# Nanobody substitutions against a Haliea HPt domain-containing protein

Target, the HPt domain-containing protein from Haliea: MSTQRSVFDSDHLPRSLELEDWEVLADFYTTFLRQLEEFLKQAQATAPAMELEEQRHHAHKLGSSCRTVGAPALATLLEELENLCRCAADTDTRSRLLTEIVGLGADTHRAVASHLSTAGRG

Starting nanobody, numbered sequentially along the chain: QWQLVESGGGLVQAGGSLRLSCTASGFTYRIEFLGWYRQTAGNEREWVAFILDNGRTHYADSVKGRFTISRDNAKNTVYLQMNSLKPEDTAVYYCAASFDGGDGPLHWGQGTPVTVSS

Structure prediction before any mutation:
């Protein structure tokens, strides 16, 4: 296995926005965590009949948010899911990727939440 | 080929108001957030206001209560209503956007100059 992309790069968002205001940054992180939680909940609760375009849309939206906050590893898996939806890949293939996404999503959530909690102490 | 086009800048007396507009066009990507920055001569660009995809807004302390950012998704346009203008608000104002798939930095318009005279 080659070296993978970072789970969370905490310098990405401040650098991208050219600002250090914690109140602003925390709002971005809090918004991202809510979006991630919603995605993971739907991924676990979805009946077998989720439409391909709906799944593609959800993956696209969260993937964009991942790139914004600095979660490139999860963004990469979500882009892969988008591509599987465009190709109408079978349910087993998409489910295996979704299992990976849920696991990495939990790791990503933990990293961002930890940063939000510890940086906000000041 | 996408473009960000600012308008609404100009010369105004202190205490006056201006409304800046920025229209995004020609893109095939979804815009994730829009905002305004400004730059005075000899200084780094500074953040002014953002509006996120979920509609939440943020303002720099120096403009809070005086400036309002808003968005018209049907027109792909963001507005900055600037009230109670001060000479310190004199700057070139830039529209900034983040697009879908944006691994890179913010994308910028050409800028619209605002001059606030005493």
């Amino acid at each position: 296995m080659s070296t993978q992309r970072s789970v969370f790069d905490s310098d990405h968002l401040p650098r991208s926005l050219e600002l250090e205001d914690w109140e602003v940054l925390a709002d971005f992180y809090t918004t991202f965590l809510r979006q991630l939680e919603e995605f993971l909940k739907q991924a676990q609760a979805t009946a077998p009949a989720m439409e391909l375009e709906e799944q593609r849309h959800h993956a696209h939206k969260l993937g964009s948010s991942c790139r914004t906050v600095g979660a490139p590893a999860l963004a990469t898996l979500l882009e892969e899911l988008e591509n599987l939806c465009r190709c109408a890949a079978d349910t087993d293939t998409r489910s295996r990727l979704l299992t990976e996404i849920v696991g990495l999503g939990a790791d990503t959530h933990r990293a961002v939440a930890s940063h939000l909690s510890t940086a906000g102490r000041g | 080929q996408w473009q960000l086009v600012e308008s609404g800048g100009g010369l105004v007396q202190a205490g006056g108001s201006l409304r800046l507009s920025c229209t995004a066009s020609g893109f095939t990507y979804r815009i994730e957030f829009l905002g305004w920055y400004r730059q005075t001569a000899g200084n780094e660009r500074e953040w002014v206001a953002f509006i996120l995809d979920n509609g939440r807004t943020h303002y720099a302390d120096s403009v809070k209560g005086r400036f309002t950012i808003s968005r018209d998704n049907a027109k792909n346009t963001v507005y900055l209503q600037m009230n109670s203008l001060k000479p310190e608000d004199t700057a070139v104002y830039y529209c900034a956007a983040s697009f879908d798939g944006g691994d890179g930095p913010l994308h910028w318009g050409q800028g619209t100059p605002v001059t606030v005279s005493s």

All structures and outcomes here are computational predictions; none comes from an experimental measurement.

## The CDR3 and CDR1 loops

Trial 1. How does L106I, in the binder's CDR3, compare with the starting nanobody?

Result: The two rank about the same. Leucine rests against target L17, and isoleucine keeps that contact while also reaching target S16. These side chains share their size and hydrophobic character, which may make them interchangeable here. The starting nanobody remains the working design, on which the next substitution is made.

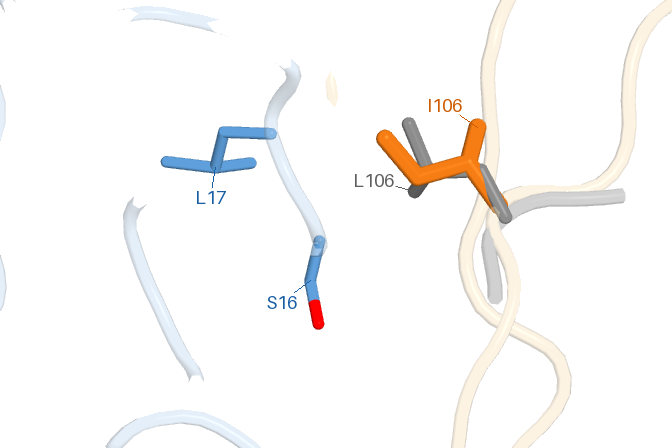
L106I beside target S16 and L17, with the old side chain in gray, the new one in orange and target residues in blue. Throughout, dashed lines are the polar contacts of just the one model drawn; the description keeps to bonds found in a majority of the models.

Trial 2. What happens when E32N puts a shorter, neutral side chain in CDR1?

Result: The variant underperforms in silico and is set aside. Binder E32 forms a hydrogen bond with target S64, whereas the asparagine variant cannot be placed reliably on the target. Lost reach or lost charge could be responsible.

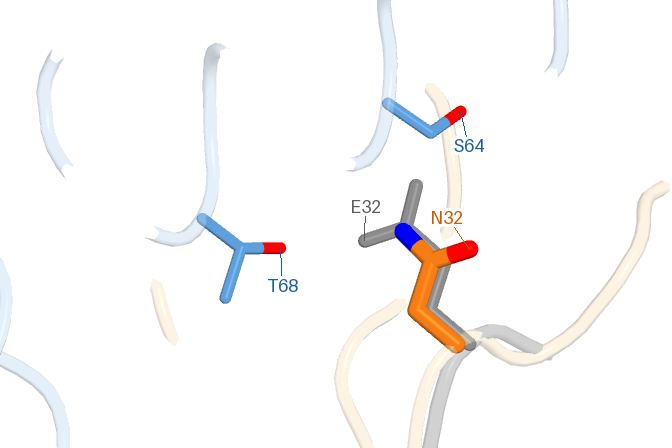
E32N near target S64 and T68, with the variant laid onto the earlier design's pose.

Trial 3. Does R30K, an exchange of positive residues in CDR1, affect the ranking?

Result: The ranking hardly moves, so arginine stays. It only grazes target K61, and lysine finds no consistent partner. Neither side chain appears to contribute much.

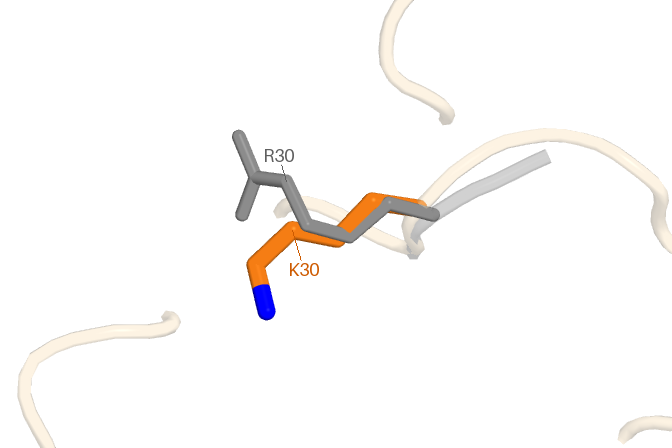
R30K with the old binder laid onto the new pose and no target residue near enough to draw.

Trial 4. What follows when G101D adds an acidic side chain to CDR3?

Result: The variant ranks level with the working design. Glycine lightly brushes target S64 and R67, and aspartate also brushes target H60. Elsewhere, binder R45 gains a salt bridge to target E18, and the backbones of binder F99 and D100 gain hydrogen bonds to target S64 and H60, respectively. These additions bring no clear advantage, and glycine is retained.

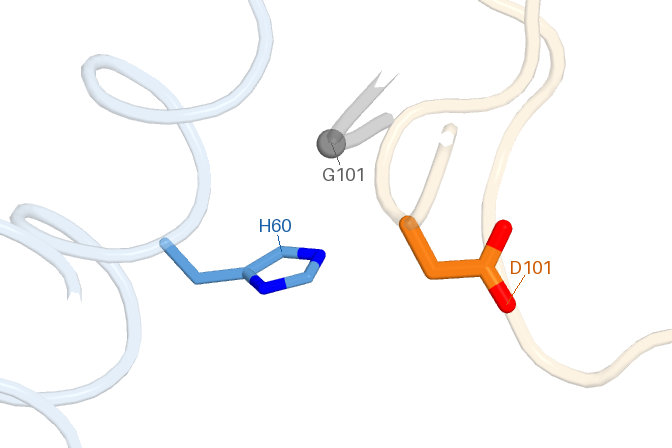
G101D near target H60, with the old binder laid onto the new pose.

Trial 5. How does D103E, which lengthens an acidic CDR3 side chain, fare?

Result: It ranks worse and is dropped. Aspartate makes a salt bridge with target R67, while the glutamate variant has no dependable predicted placement. Since the charge is unchanged, the extra methylene may upset the local geometry.

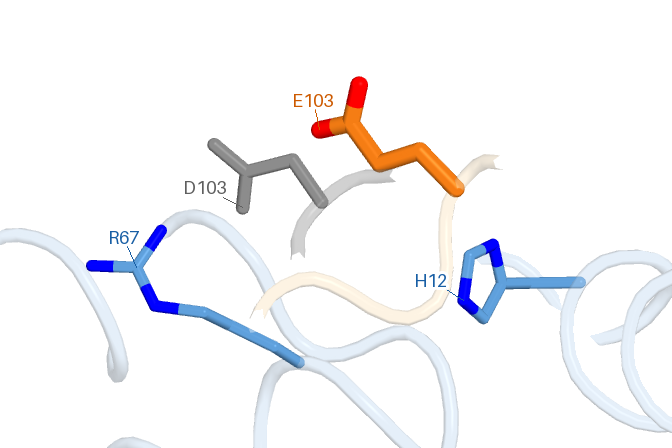
D103E with target H12 and R67.

## CDR2 and neighboring CDR1

Trial 6. What does the larger ring of H58W do in CDR2?

Result: Tryptophan underperforms histidine in silico, so histidine stays. Binder H58 lies against helical target residues V24 and D27 and hydrogen-bonds to the latter. How the variant sits is uncertain, but its bulkier ring may be unable to reproduce that combination of fit and polar contact.

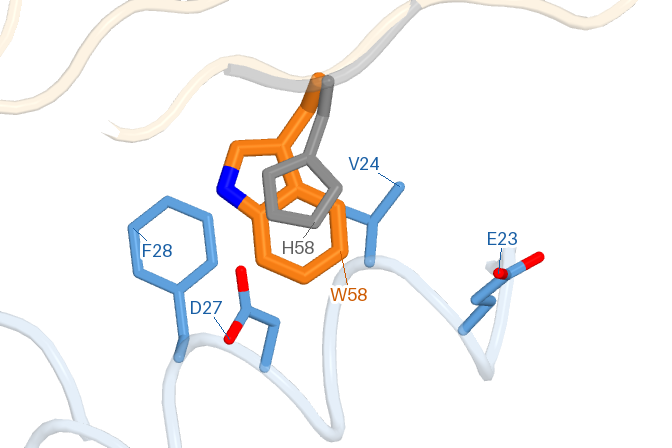
H58W near target E23, V24, D27 and F28, with the variant laid onto the earlier design's pose.

Trial 7. Where does N54T, also in CDR2, rank?

Result: It comes out about even and is not adopted. Asparagine makes only glancing contact with target T31, and threonine has no lasting contact, so little seems at stake. Binder D103 also settles against target R67, without evident benefit.

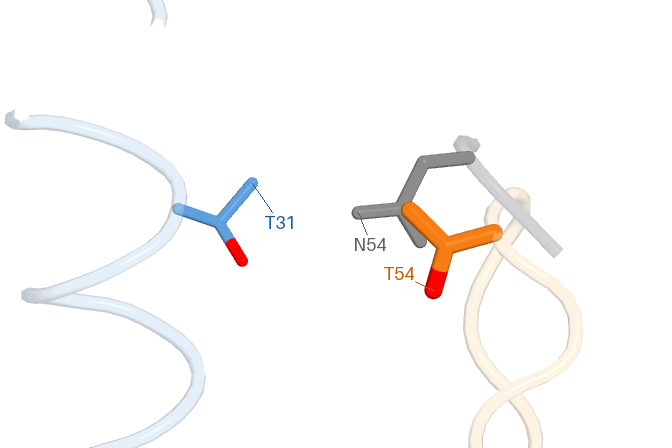
N54T beside target T31.

Trial 8. What about N54S, a smaller residue at the same position?

Result: The ranking is essentially unchanged, and asparagine stays. Serine gives up the faint contact with target T31, while binder R45 gains a salt bridge to target E18. Binder position 54 appears to tolerate several small polar side chains.

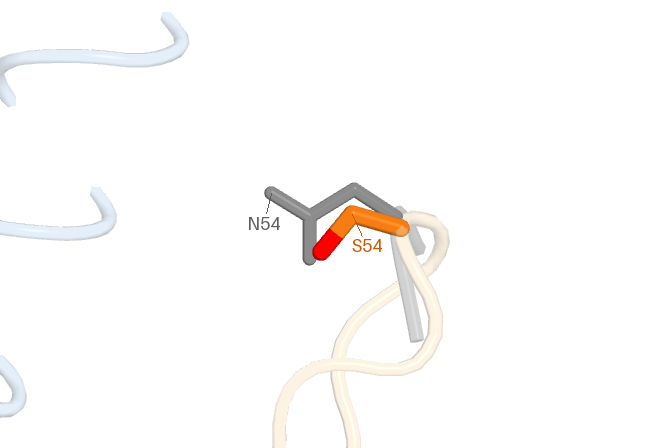
N54S with the old binder laid onto the new pose and no target residue near enough to draw.

Trial 9. How does CDR1 respond to the hydroxyl side chain of E32T?

Result: This variant ranks worse, so glutamate is kept. Threonine could in principle replace the hydrogen bond to target S64, but the prediction yields no trustworthy arrangement. Both threonine and asparagine are shorter than glutamate and uncharged, suggesting that length, charge or both matter here.

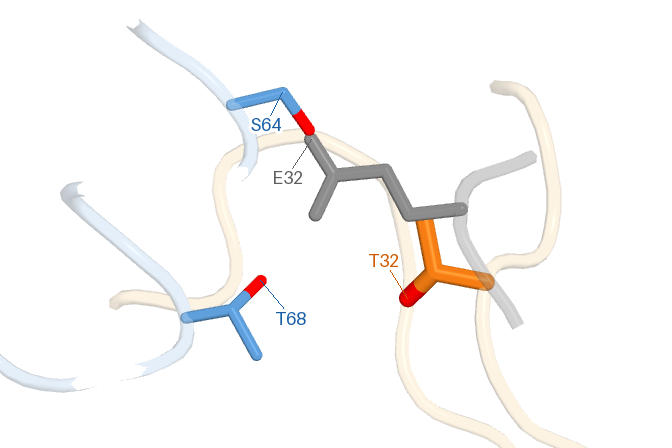
E32T with target S64 and T68.

## The base of CDR3

Trial 10. What is the effect of S98I, which makes a small polar CDR3 residue hydrophobic?

Result: It outperforms the working design in silico. Serine has no regular partner on the target, whereas isoleucine just reaches target L17 and T68. The contacts are light, but added nonpolar surface beside the target's leucine may explain the gain. S98I is carried forward.

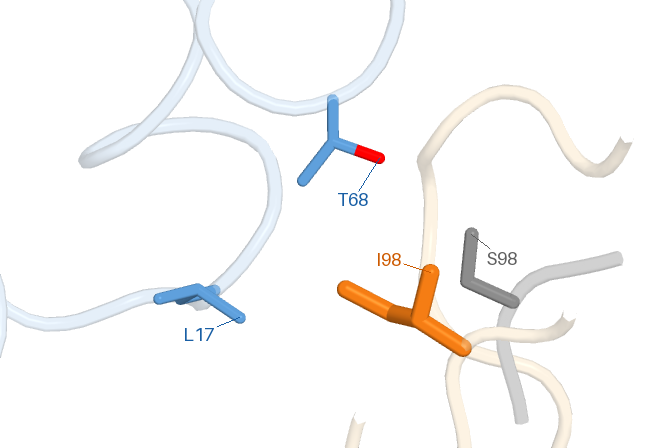
S98I with target L17 and T68.

Trial 11. With S98I in place, what does trimming a CDR3 side chain through L106A do?

Result: The variant ranks far better. Leucine sits against target L17, while alanine only skims it, and the binder shifts on the target. Binder Y29 now meets target H57 and K61, and binder E32 meets target T31. In exchange, binder L52 leaves target F28, and the backbone of binder G101 loses its hydrogen bond to target S64.

Because the equally bulky isoleucine made little difference earlier, removing bulk plausibly allows a more favorable seating. The working design becomes S98I/L106A.

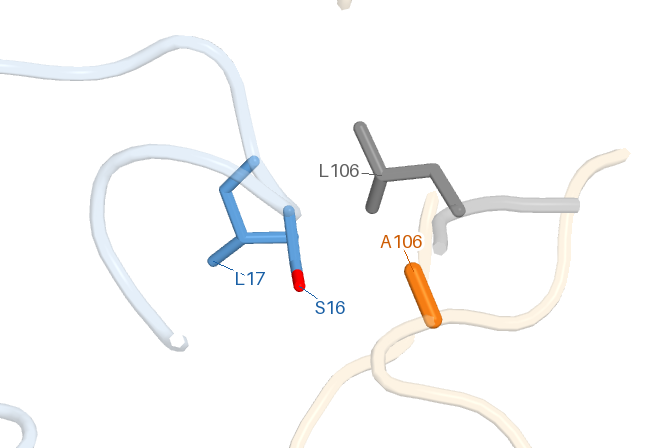
L106A beside target S16 and L17.

## CDR1 opposite target F28

Trial 12. How does F33D, replacing an aromatic CDR1 ring with an acid, compare?

Result: It underperforms by a wide margin in silico and is discarded. In the working design, phenylalanine lies across target D27, F28 and T31. Aspartate keeps only the F28 contact, and the binder moves. Binder L52 regains target F28, but binder Y29 loses target K61, and binder E32 loses its contact with target T31 and its hydrogen bond to target Q35. A negative charge is probably costly beside the target's nonpolar F28 and acidic D27.

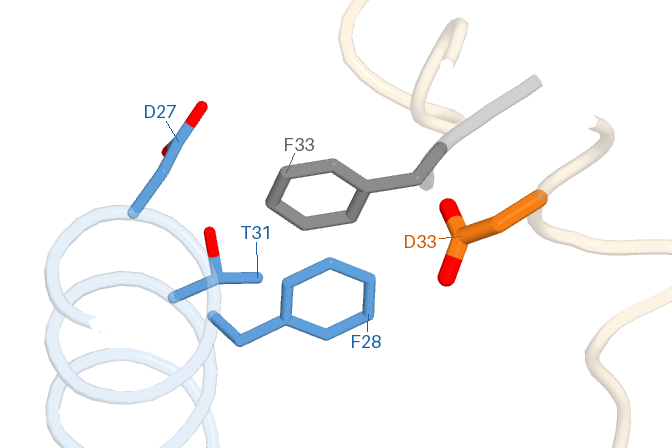
F33D with target D27, F28 and T31.

Trial 13. What does F33V, a compact hydrophobic residue at that position, produce?

Result: Valine ranks better than phenylalanine. It too keeps only the contact with target F28. Binder E32 gains a salt bridge to target K61 and loses its hydrogen bond to target Q35. Binder P105 comes against target L17, while binder F99 leaves target T31.

Valine and aspartate are both small and touch the same target residue, so their opposite outcomes suggest that nonpolar character matters more than a large ring. The working design becomes F33V/S98I/L106A.

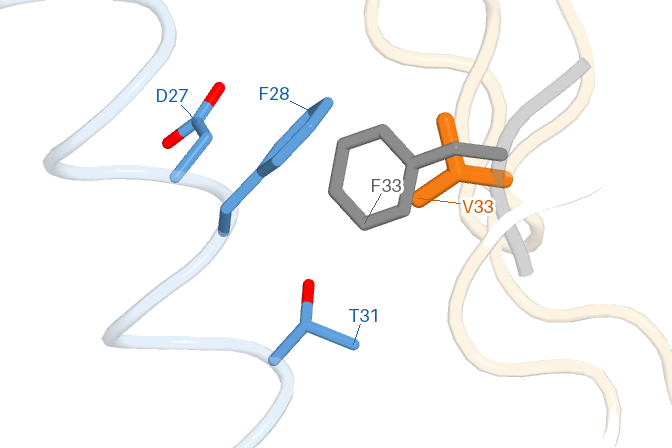
F33V with target D27, F28 and T31.

## The middle of CDR3 and the CDR2 edge

Trial 14. What happens when G102P stiffens CDR3?

Result: The design ranks far worse, and glycine stays. The glycine backbone hydrogen-bonds to target S64, whereas proline holds no stable contact. Binder Y29 also loses target H60, and backbone hydrogen bonds disappear from binder R30 to target K61 and from binder G101 to target H60.

New contacts from binder E32, D53 and F99 to target Q35, R34 and T31, respectively, do not compensate. Proline restricts backbone angles and lacks an amide hydrogen, so it probably disrupts the loop shape that fits this helix.

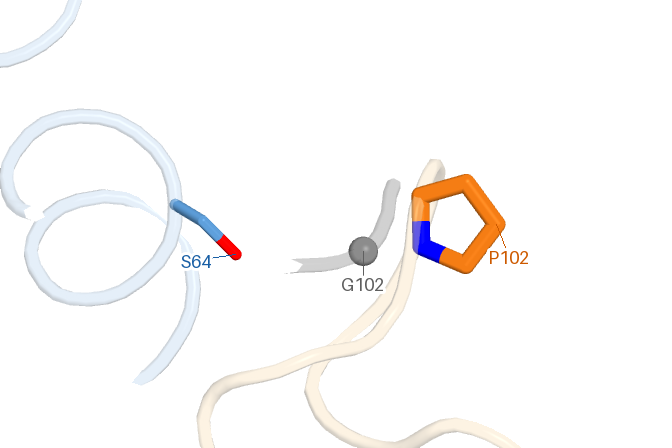
G102P beside target S64.

Trial 15. How does R56K in CDR2 compare with the working design?

Result: Lysine and arginine rank about equally, and arginine is retained. Each lies against target D27 and forms a salt bridge with it, suggesting that either long, positive side chain serves.

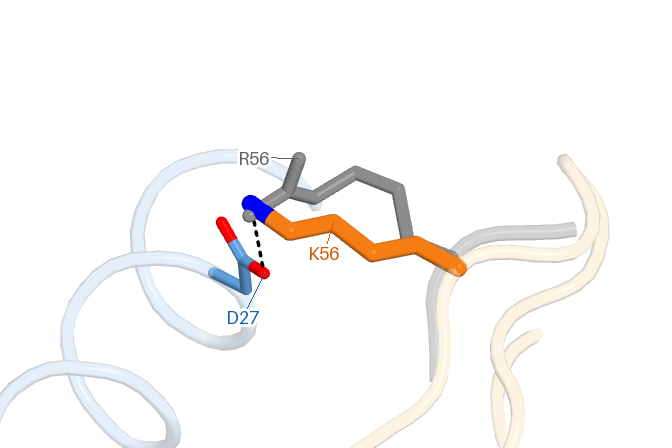
R56K beside target D27.

Trial 16. What does the added acid of G104E do in CDR3?

Result: It leaves the ranking much as it was and is not adopted. Both residues make only marginal contact with target T68. Binder D103 gains a salt bridge to target R67 while binder P105 loses contact with target L17, changes that may offset each other.

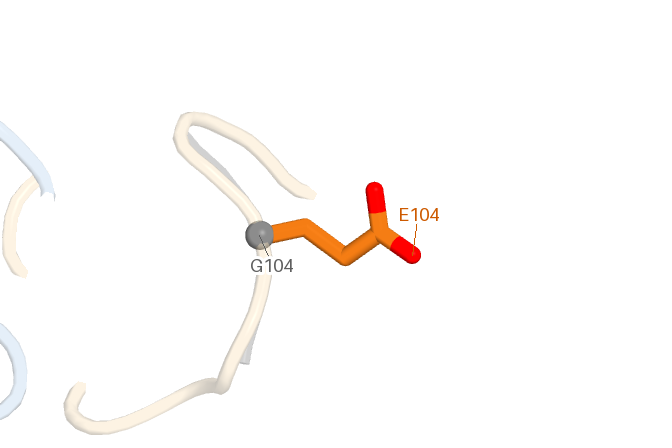
G104E, with no target residue near enough to draw.

## The whole interface

The best design overall is F33V/S98I/L106A. It ranks far better than the starting nanobody, and its interface is predicted with confidence.

Final sequence: QWQLVESGGGLVQAGGSLRLSCTASGFTYRIEVLGWYRQTAGNEREWVAFILDNGRTHYADSVKGRFTISRDNAKNTVYLQMNSLKPEDTAVYYCAAIFDGGDGPAHWGQGTPVTVSS

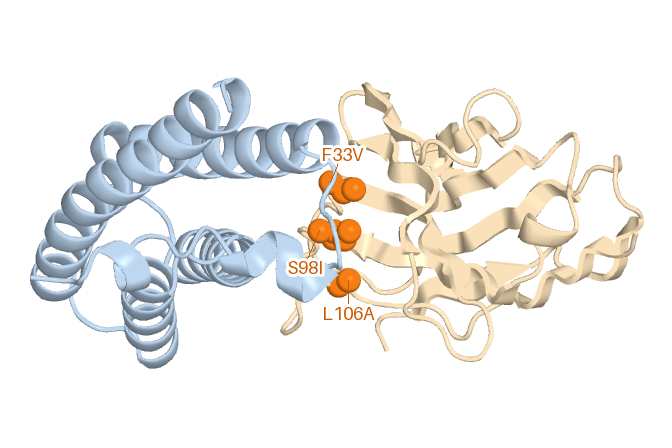
The final complex, with the target in pale blue, the binder in pale orange and side chains that differ from the start as orange spheres.

The predictions favor a binder that covers the target's nonpolar L17, L19, V24 and F28 with hydrophobic side chains, supplied here by V33, W47, F50, I98, F99 and P105. Fit appears to matter more than bulk: the preferred binder residues are valine at 33, isoleucine at 98 and a small alanine at 106.

Around that patch, the predictions favor binder H58 and a positive residue at 56 facing target D27. They also favor the long, acidic binder E32, which pairs with target K61 in the final model. Binder Y29 lies along target H57, H60 and K61, while the backbones of binder G101 and G102 hydrogen-bond to target H60 and S64. Binder positions 30, 54, 101 and 104 tolerate the substitutions tried.

The binder changes to avoid, according to these predictions, are above all aspartate at 33 and proline at 102. Short neutral residues at 32, tryptophan at 58 and a longer acid at 103, each tried on the starting nanobody, are also disfavored.